# Side-chain replacements in a minibinder against a helix-hairpin-helix protein

A loop tyrosine, flanked by a lysine, marks the binding site on the target, a helix-hairpin-helix domain-containing protein from Oscillospiraceae. Beside it, strands present aromatic, aliphatic and polar side chains to a 72-residue helical minibinder. All structures and outcomes here are computed predictions, not measurements.

Target sequence: MDKQHPLDETEQDKKLMKYRGYFDRAIYFNPVNKYCVLSIRTDDPAIPAECRSSYTYRDHLIRFTVTGYDLPRTDAIEILWEGEWQSSKYGTQLQILQWEEIVPQTTEGITGYLASGLLKGIGERTAEAIVTRFGLSALDVLEHSPERLLEIRGITKERLEDISLCHDSP

Starting binder sequence: QPKISPGEVEKMKKFAEENKGDPELVASKFAKYVRENKGTEEDIQILLQILGQESDEMVLIFVNMIEAMRRQ

Folding the sequences together gives this model.
Amino acid sequence: MDKQHPLDETEQDKKLMKYRGYFDRAIYFNPVNKYCVLSIRTDDPAIPAECRSSYTYRDHLIRFTVTGYDLPRTDAIEILWEGEWQSSKYGTQLQILQWEEIVPQTTEGITGYLASGLLKGIGERTAEAIVTRFGLSALDVLEHSPERLLEIRGITKERLEDISLCHDSP
Amino acid sequence: QPKISPGEVEKMKKFAEENKGDPELVASKFAKYVRENKGTEEDIQILLQILGQESDEMVLIFVNMIEAMRRQ
């Protein structure tokens, strides 16, 4: 699931500000050096008012800007964004030093994550079937006992191998 | 549906390159262009790509200037 964990203790010695939220949109992405300027949406009231985007959306969620390199640009899963506020006379952004995925805690969240296209071999119907069979344990099964997916009609050994390749790194 | 013409793009690229030692100057000129011409989202993306070829600092300053303009 979280392929960048555990956190590197040396890089984490400084106290980092931590805010949860979903990727909203890429304001800028440089494919050469991977520099990102991203908008993040959140309901976390801890975001300082002066750091919030002034643009009002119908969802009534808070927007704030993050910067960094090689940051996730998917709204399939909520991210814990960890960094330092950087302020200038032009504005304030959270400079991201590290991030981690926040494991969904609802069947709806898990289904959305599984169906997001991040995991090859899992479409919406398959994601629903996995969550129907395993409930809140679905992600744990996928990580630790993926052979149990064969219990689901329509998942062949070949498809299971495809799904397992998506989980192969960290 | 960008409003910026290819000729304007080339002029702005040249300006950014010639003034890369002054990111605030470049970002200010680009933000002024957007304000004065009511630039579209496509225009802003084109300008961001031009600025990003020169420096991440220009990009960030420009983003902040655009956000300030949108507070109205």

In the starting design, which is the first lead, binder E24, I61, N64 and M65 surround that tyrosine, target Y90. Binder helices 3 and 4 cover the strands.

## Step 1: E24→K + G52→N

Binder E24, in helix 2, forms a salt bridge with target K89 and a hydrogen bond with Y90. G52, in helix 3, grazes target Y28 and N30. As far as predicted binding goes, the pair is strongly detrimental. No reliable complex emerges. Repulsion from K89 and crowding at position 52 are both plausible causes.

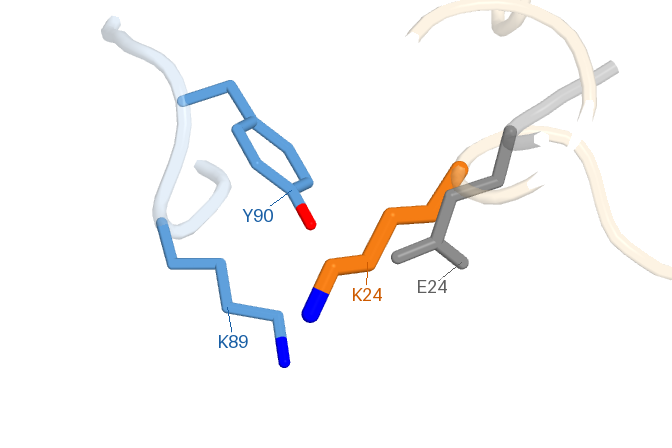
E24→K is shown near target K89 and Y90, with the old side chain gray, the new one orange and target residues blue. Here and below, any dashes link polar atoms that lie close in one sampled model; some don't hold up in repeat predictions, and the text doesn't count them.

## Step 2: E24→R + N64→Q

Binder E24 pairs with target K89, while N64, in helix 4, touches Y90 and hydrogen-bonds to Q93. The combination appears highly detrimental to modelled binding. R24 retains Y90 but brings a positive charge near K89. Q64 keeps its partners and adds target S88 and G91; elsewhere, binder V63 gains target V37 and binder L60 loses T67. Charge repulsion may outweigh the gains, although neither replacement is isolated.

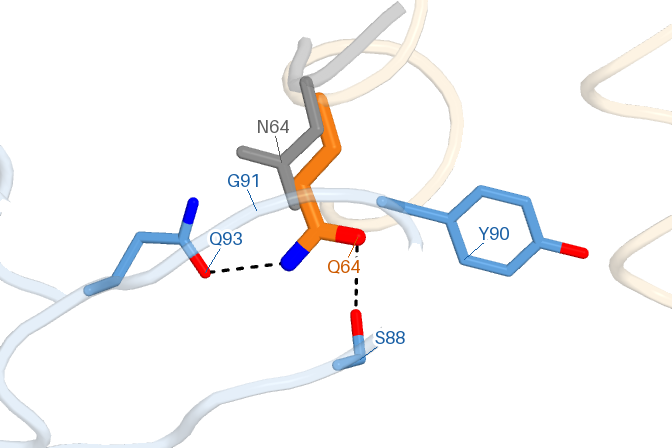
N64→Q is shown with target S88, Y90, G91 and Q93.

## Step 3: E24→V + I61→K

Binder E24 and helix 4 residue I61 both lie against target Y90. Relative to the current lead, predicted binding deteriorates sharply. The binder's placement becomes uncertain, perhaps because the salt bridge disappears just as a charge replaces a hydrophobic neighbour of the ring.

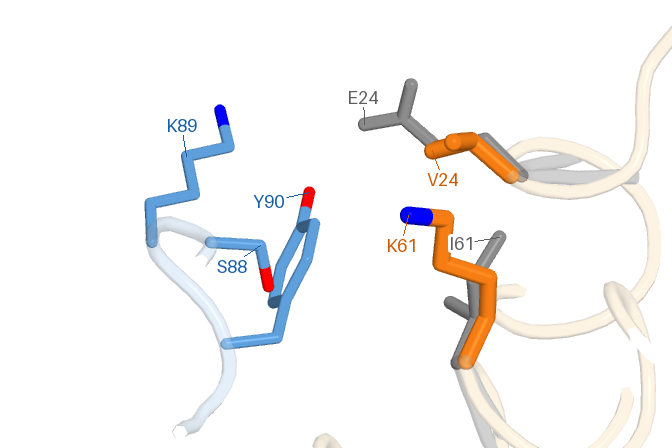
E24→V + I61→K is shown with target S88, K89 and Y90.

## Step 4: D56→G + L60→H

In binder helix 4, D56 hydrogen-bonds to target N33 and Y69 and touches Y35, while L60 rests on target T67 and Q93. For predicted binding, the change is strongly detrimental. No dependable arrangement is found. Glycine may loosen the helix, and polar histidine may fit leucine's place poorly.

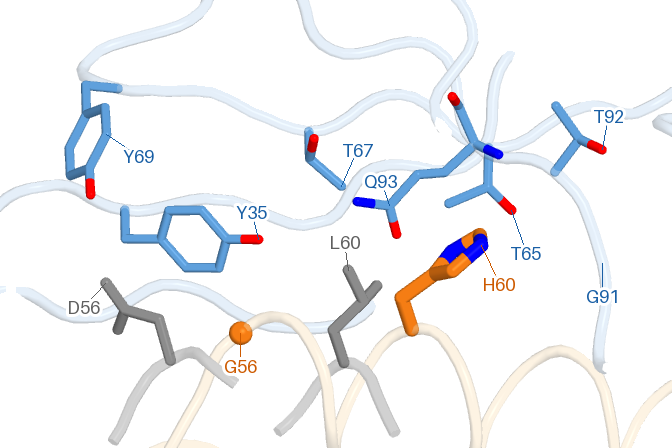
D56→G + L60→H is shown with target Y35, T67, Y69 and Q93.

## Step 5: G52→W + D56→M

Binder G52 skims target Y28 and N30, and D56 meets N33, Y35 and Y69. These replacements appear very harmful to computed binding. The complex is poorly defined. Tryptophan could obstruct the approach of helix 3, but methionine's effect cannot be separated.

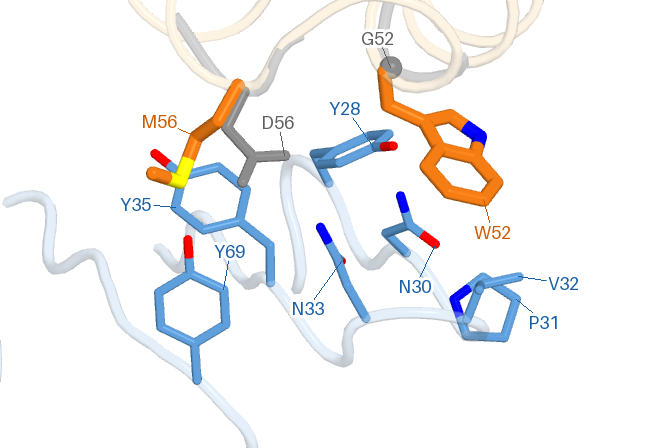
G52→W + D56→M is overlaid on the earlier design's pose, near target Y28, N30, N33, Y35 and Y69.

## Step 6: L60→I

Binder L60 contacts target T67 and Q93. Compared with the current lead, predicted binding deteriorates. Isoleucine keeps both partners and also reaches target Y35 and V37, so the contacts do not explain the loss.

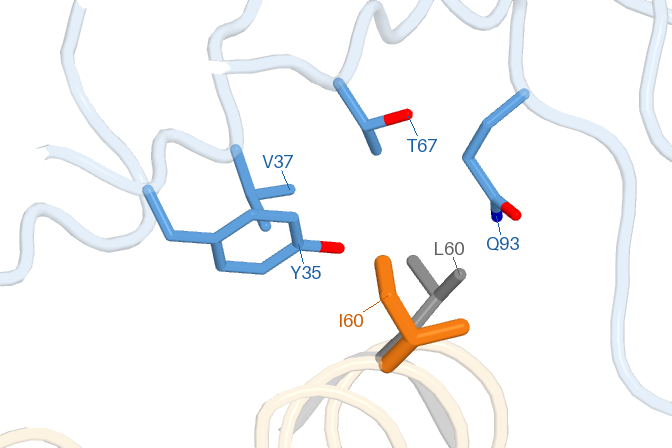
L60→I is shown with target Y35, V37, T67 and Q93.

## Step 7: Q45→E + G52→L

In binder helix 3, Q45 hydrogen-bonds to the backbone of target I27, and G52 sits near Y28 and N30. In terms of modelled binding, the pair is severely detrimental. No trustworthy pose results. Glutamate lacks glutamine's hydrogen-bond donor and leucine demands more room than glycine; either could matter.

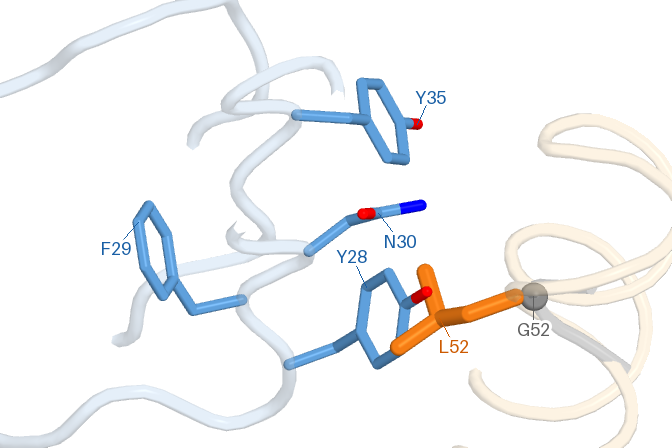
G52→L is overlaid on the earlier design's pose, beside target Y28, F29, N30 and Y35.

## Step 8: Q49→G

Binder Q49, in helix 3, only brushes target Y28 and F29. Its replacement appears inconsequential for predicted binding and is not kept. Glycine makes no persistent contact, suggesting that the glutamine contributes little here.

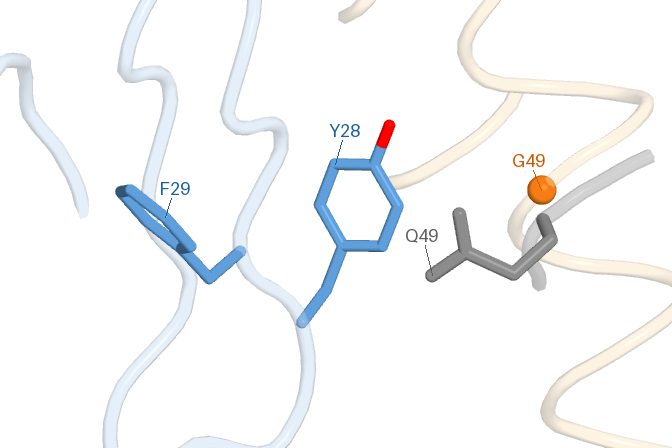
Q49→G is shown with target Y28 and F29.

## Step 9: G52→Y

Binder G52, in glancing contact with target Y28 and N30, now changes alone. Against the current lead, computed binding deteriorates greatly. The binder finds no convincing placement. A ring probably cannot fit here, and similar crowding could account for the earlier variants with asparagine, tryptophan or leucine.

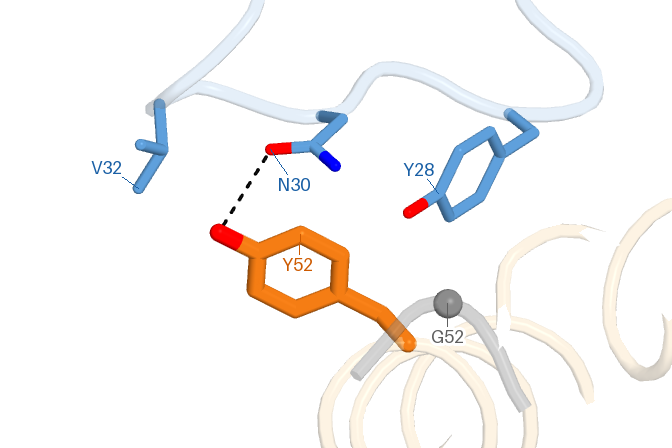
G52→Y is shown with target Y28, N30 and V32.

## Step 10: D56→P

Binder D56 hydrogen-bonds to target N33 and Y69 and leans on Y35. As far as predicted binding goes, proline is beneficial, and this variant becomes the current lead. P56 keeps the Y35 contact without either hydrogen bond. Its rigid ring may steady the beginning of helix 4 while offering Y35 a nonpolar surface. Losing those bonds is therefore unlikely to explain steps 4 and 5 by itself.

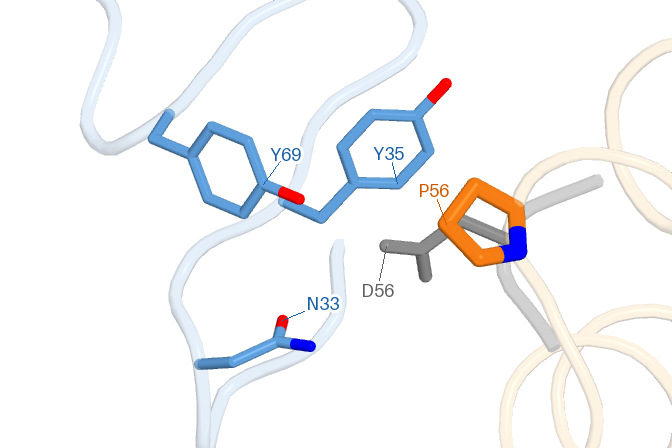
D56→P is shown with target N33, Y35 and Y69.

## Step 11: E24→N + R70→S

Binder E24 pairs with target K89, whereas R70, in helix 4, sits near the like-charged target R25. The combination appears detrimental to modelled binding. N24 preserves the Y90 interactions but not the salt bridge, and S70 merely grazes target Y55. The lost charge pair plausibly costs more than any relief of repulsion returns.

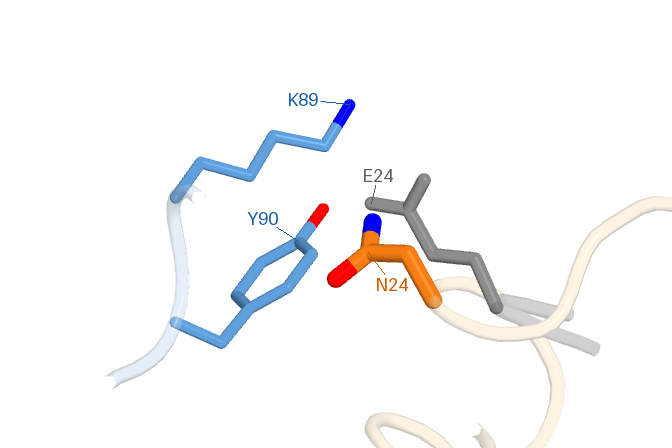
E24→N is shown with target K89 and Y90.

## Step 12: R70→Q + R71→Y

At the end of binder helix 4, R70 approaches target R25 and R71 touches target S54. Predicted binding persists essentially unchanged, and the current lead stays. Neither new residue holds a steady contact, which suggests that these arginines add little on balance.

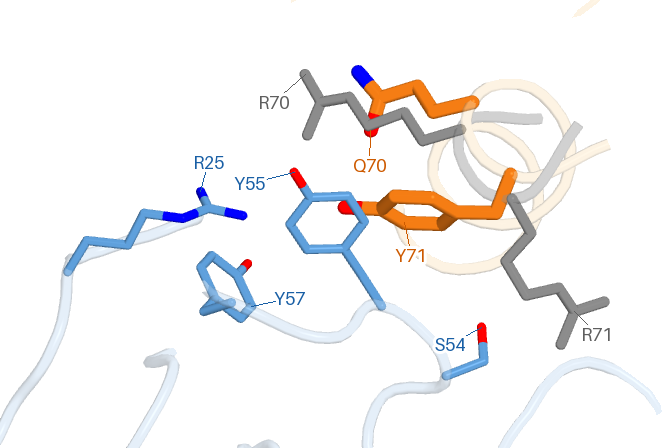
R70→Q + R71→Y is shown with target R25, S54, Y55 and Y57.

## Step 13: N64→H + E67→F

Binder N64 touches target Y90 and hydrogen-bonds to its backbone and to Q93. A helical turn away, E67 forms a salt bridge with target R25. For computed binding, the pair is beneficial, and both replacements join P56 in the current lead. H64 keeps the Q93 bond and lies against target Y90, G91 and T92, while F67 covers target I27. Broader packing by the rings may outweigh the lost polar interactions, though neither can be credited alone.

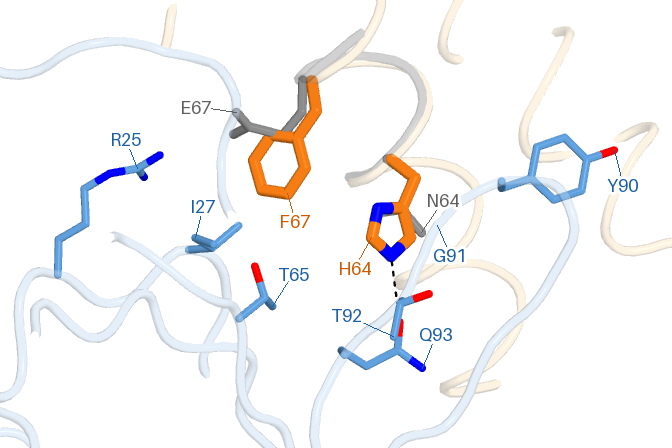
N64→H + E67→F is shown with target R25, I27, Y90, G91, T92 and Q93.

## Step 14: A31→V + L60→I

Binder A31, in helix 2, has no lasting target contact, and L60 now touches target V37, T67 and Q93. The pair appears inconsequential for predicted binding and is not retained. V31 stays off the interface and I60 keeps leucine's partners. The difference from step 6 may reflect the altered lead or the accompanying valine.

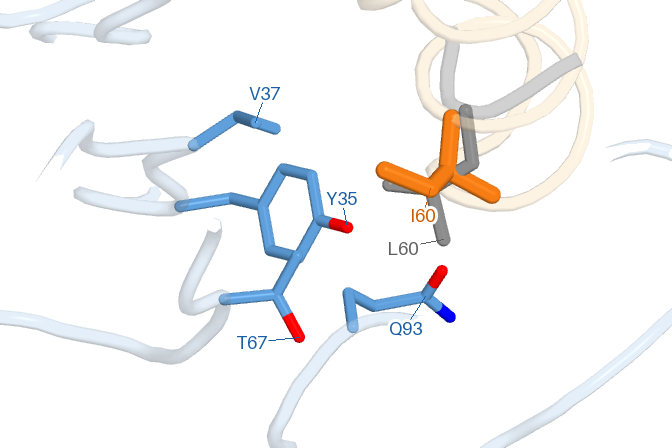
L60→I is shown beside target Y35, V37, T67 and Q93.

## Step 15: L48→F + V59→L

Binder L48, in helix 3, and V59, in helix 4, both rest against target Y28. Modelled binding remains about level with the current lead, which stands. Both keep Y28, with F48 adding target I27 and L59 adding Y35, but binder Q45 loses its bond to the I27 backbone. These changes may cancel.

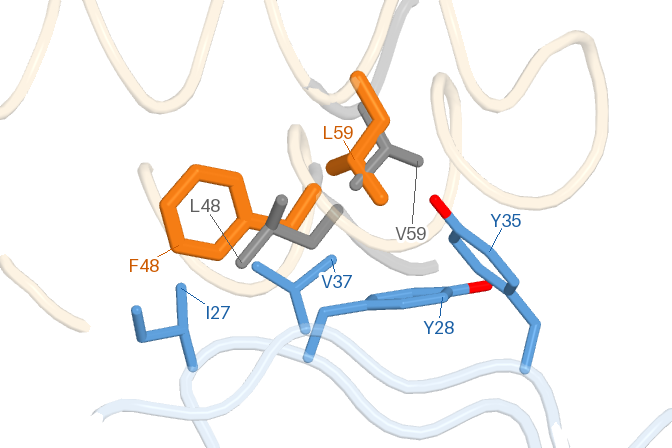
L48→F + V59→L is shown with target I27, Y28, Y35 and V37.

## Step 16: L60→I + M69→L

Binder L60 meets target V37, T67 and Q93, while M69, also in helix 4, has no steady target partner. As far as predicted binding goes, the pair is neutral and is not adopted. I60 keeps V37 and Q93 but loses T67, and L69 stays clear of the target. The T67 contact seems dispensable in this setting.

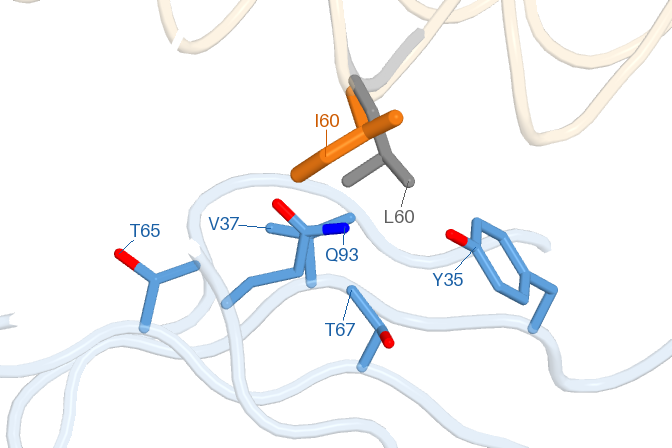
L60→I is shown with target Y35, V37, T65, T67 and Q93.

## The resulting design: D56→P + N64→H + E67→F

The best design overall is the lead from step 13. It is predicted to bind far better than the starting design, and its interface is modelled with confidence.

Final binder sequence: QPKISPGEVEKMKKFAEENKGDPELVASKFAKYVRENKGTEEDIQILLQILGQESPEMVLIFVHMIFAMRRQ

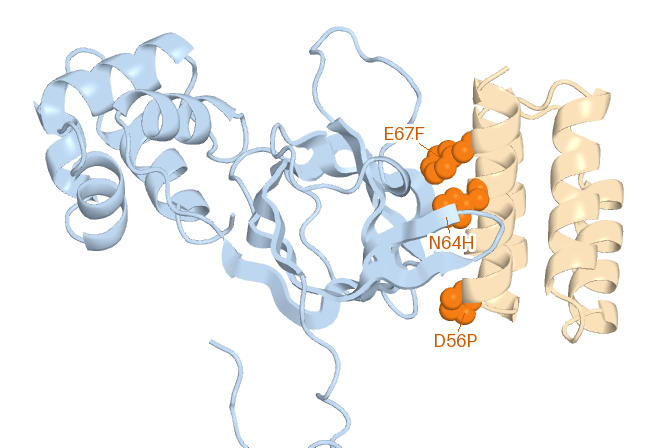
The final complex is shown with the target pale blue, the binder pale orange and the side chains from D56→P + N64→H + E67→F as orange spheres.

## What the target wants from a binder

At the target's K89–Y90 loop, the predictions favor glutamate at binder position 24, with hydrophobic I61 and M65 beside the tyrosine. Across the strands they favor largely nonpolar cover: binder L48 and V59 on target Y28, P56 on Y35, L60 on V37, T67 and Q93, and V63 on I27. Binder H64 and F67 are favored as a pair, the first bonding to target Q93 and the second covering I27.

The predictions argue for keeping glycine at binder position 52 and avoiding bulk there. They also disfavor neutral or positive residues at 24, although that position never changes alone. Isoleucine at 60 offers no predicted advantage, and positions 49, 70 and 71 appear tolerant.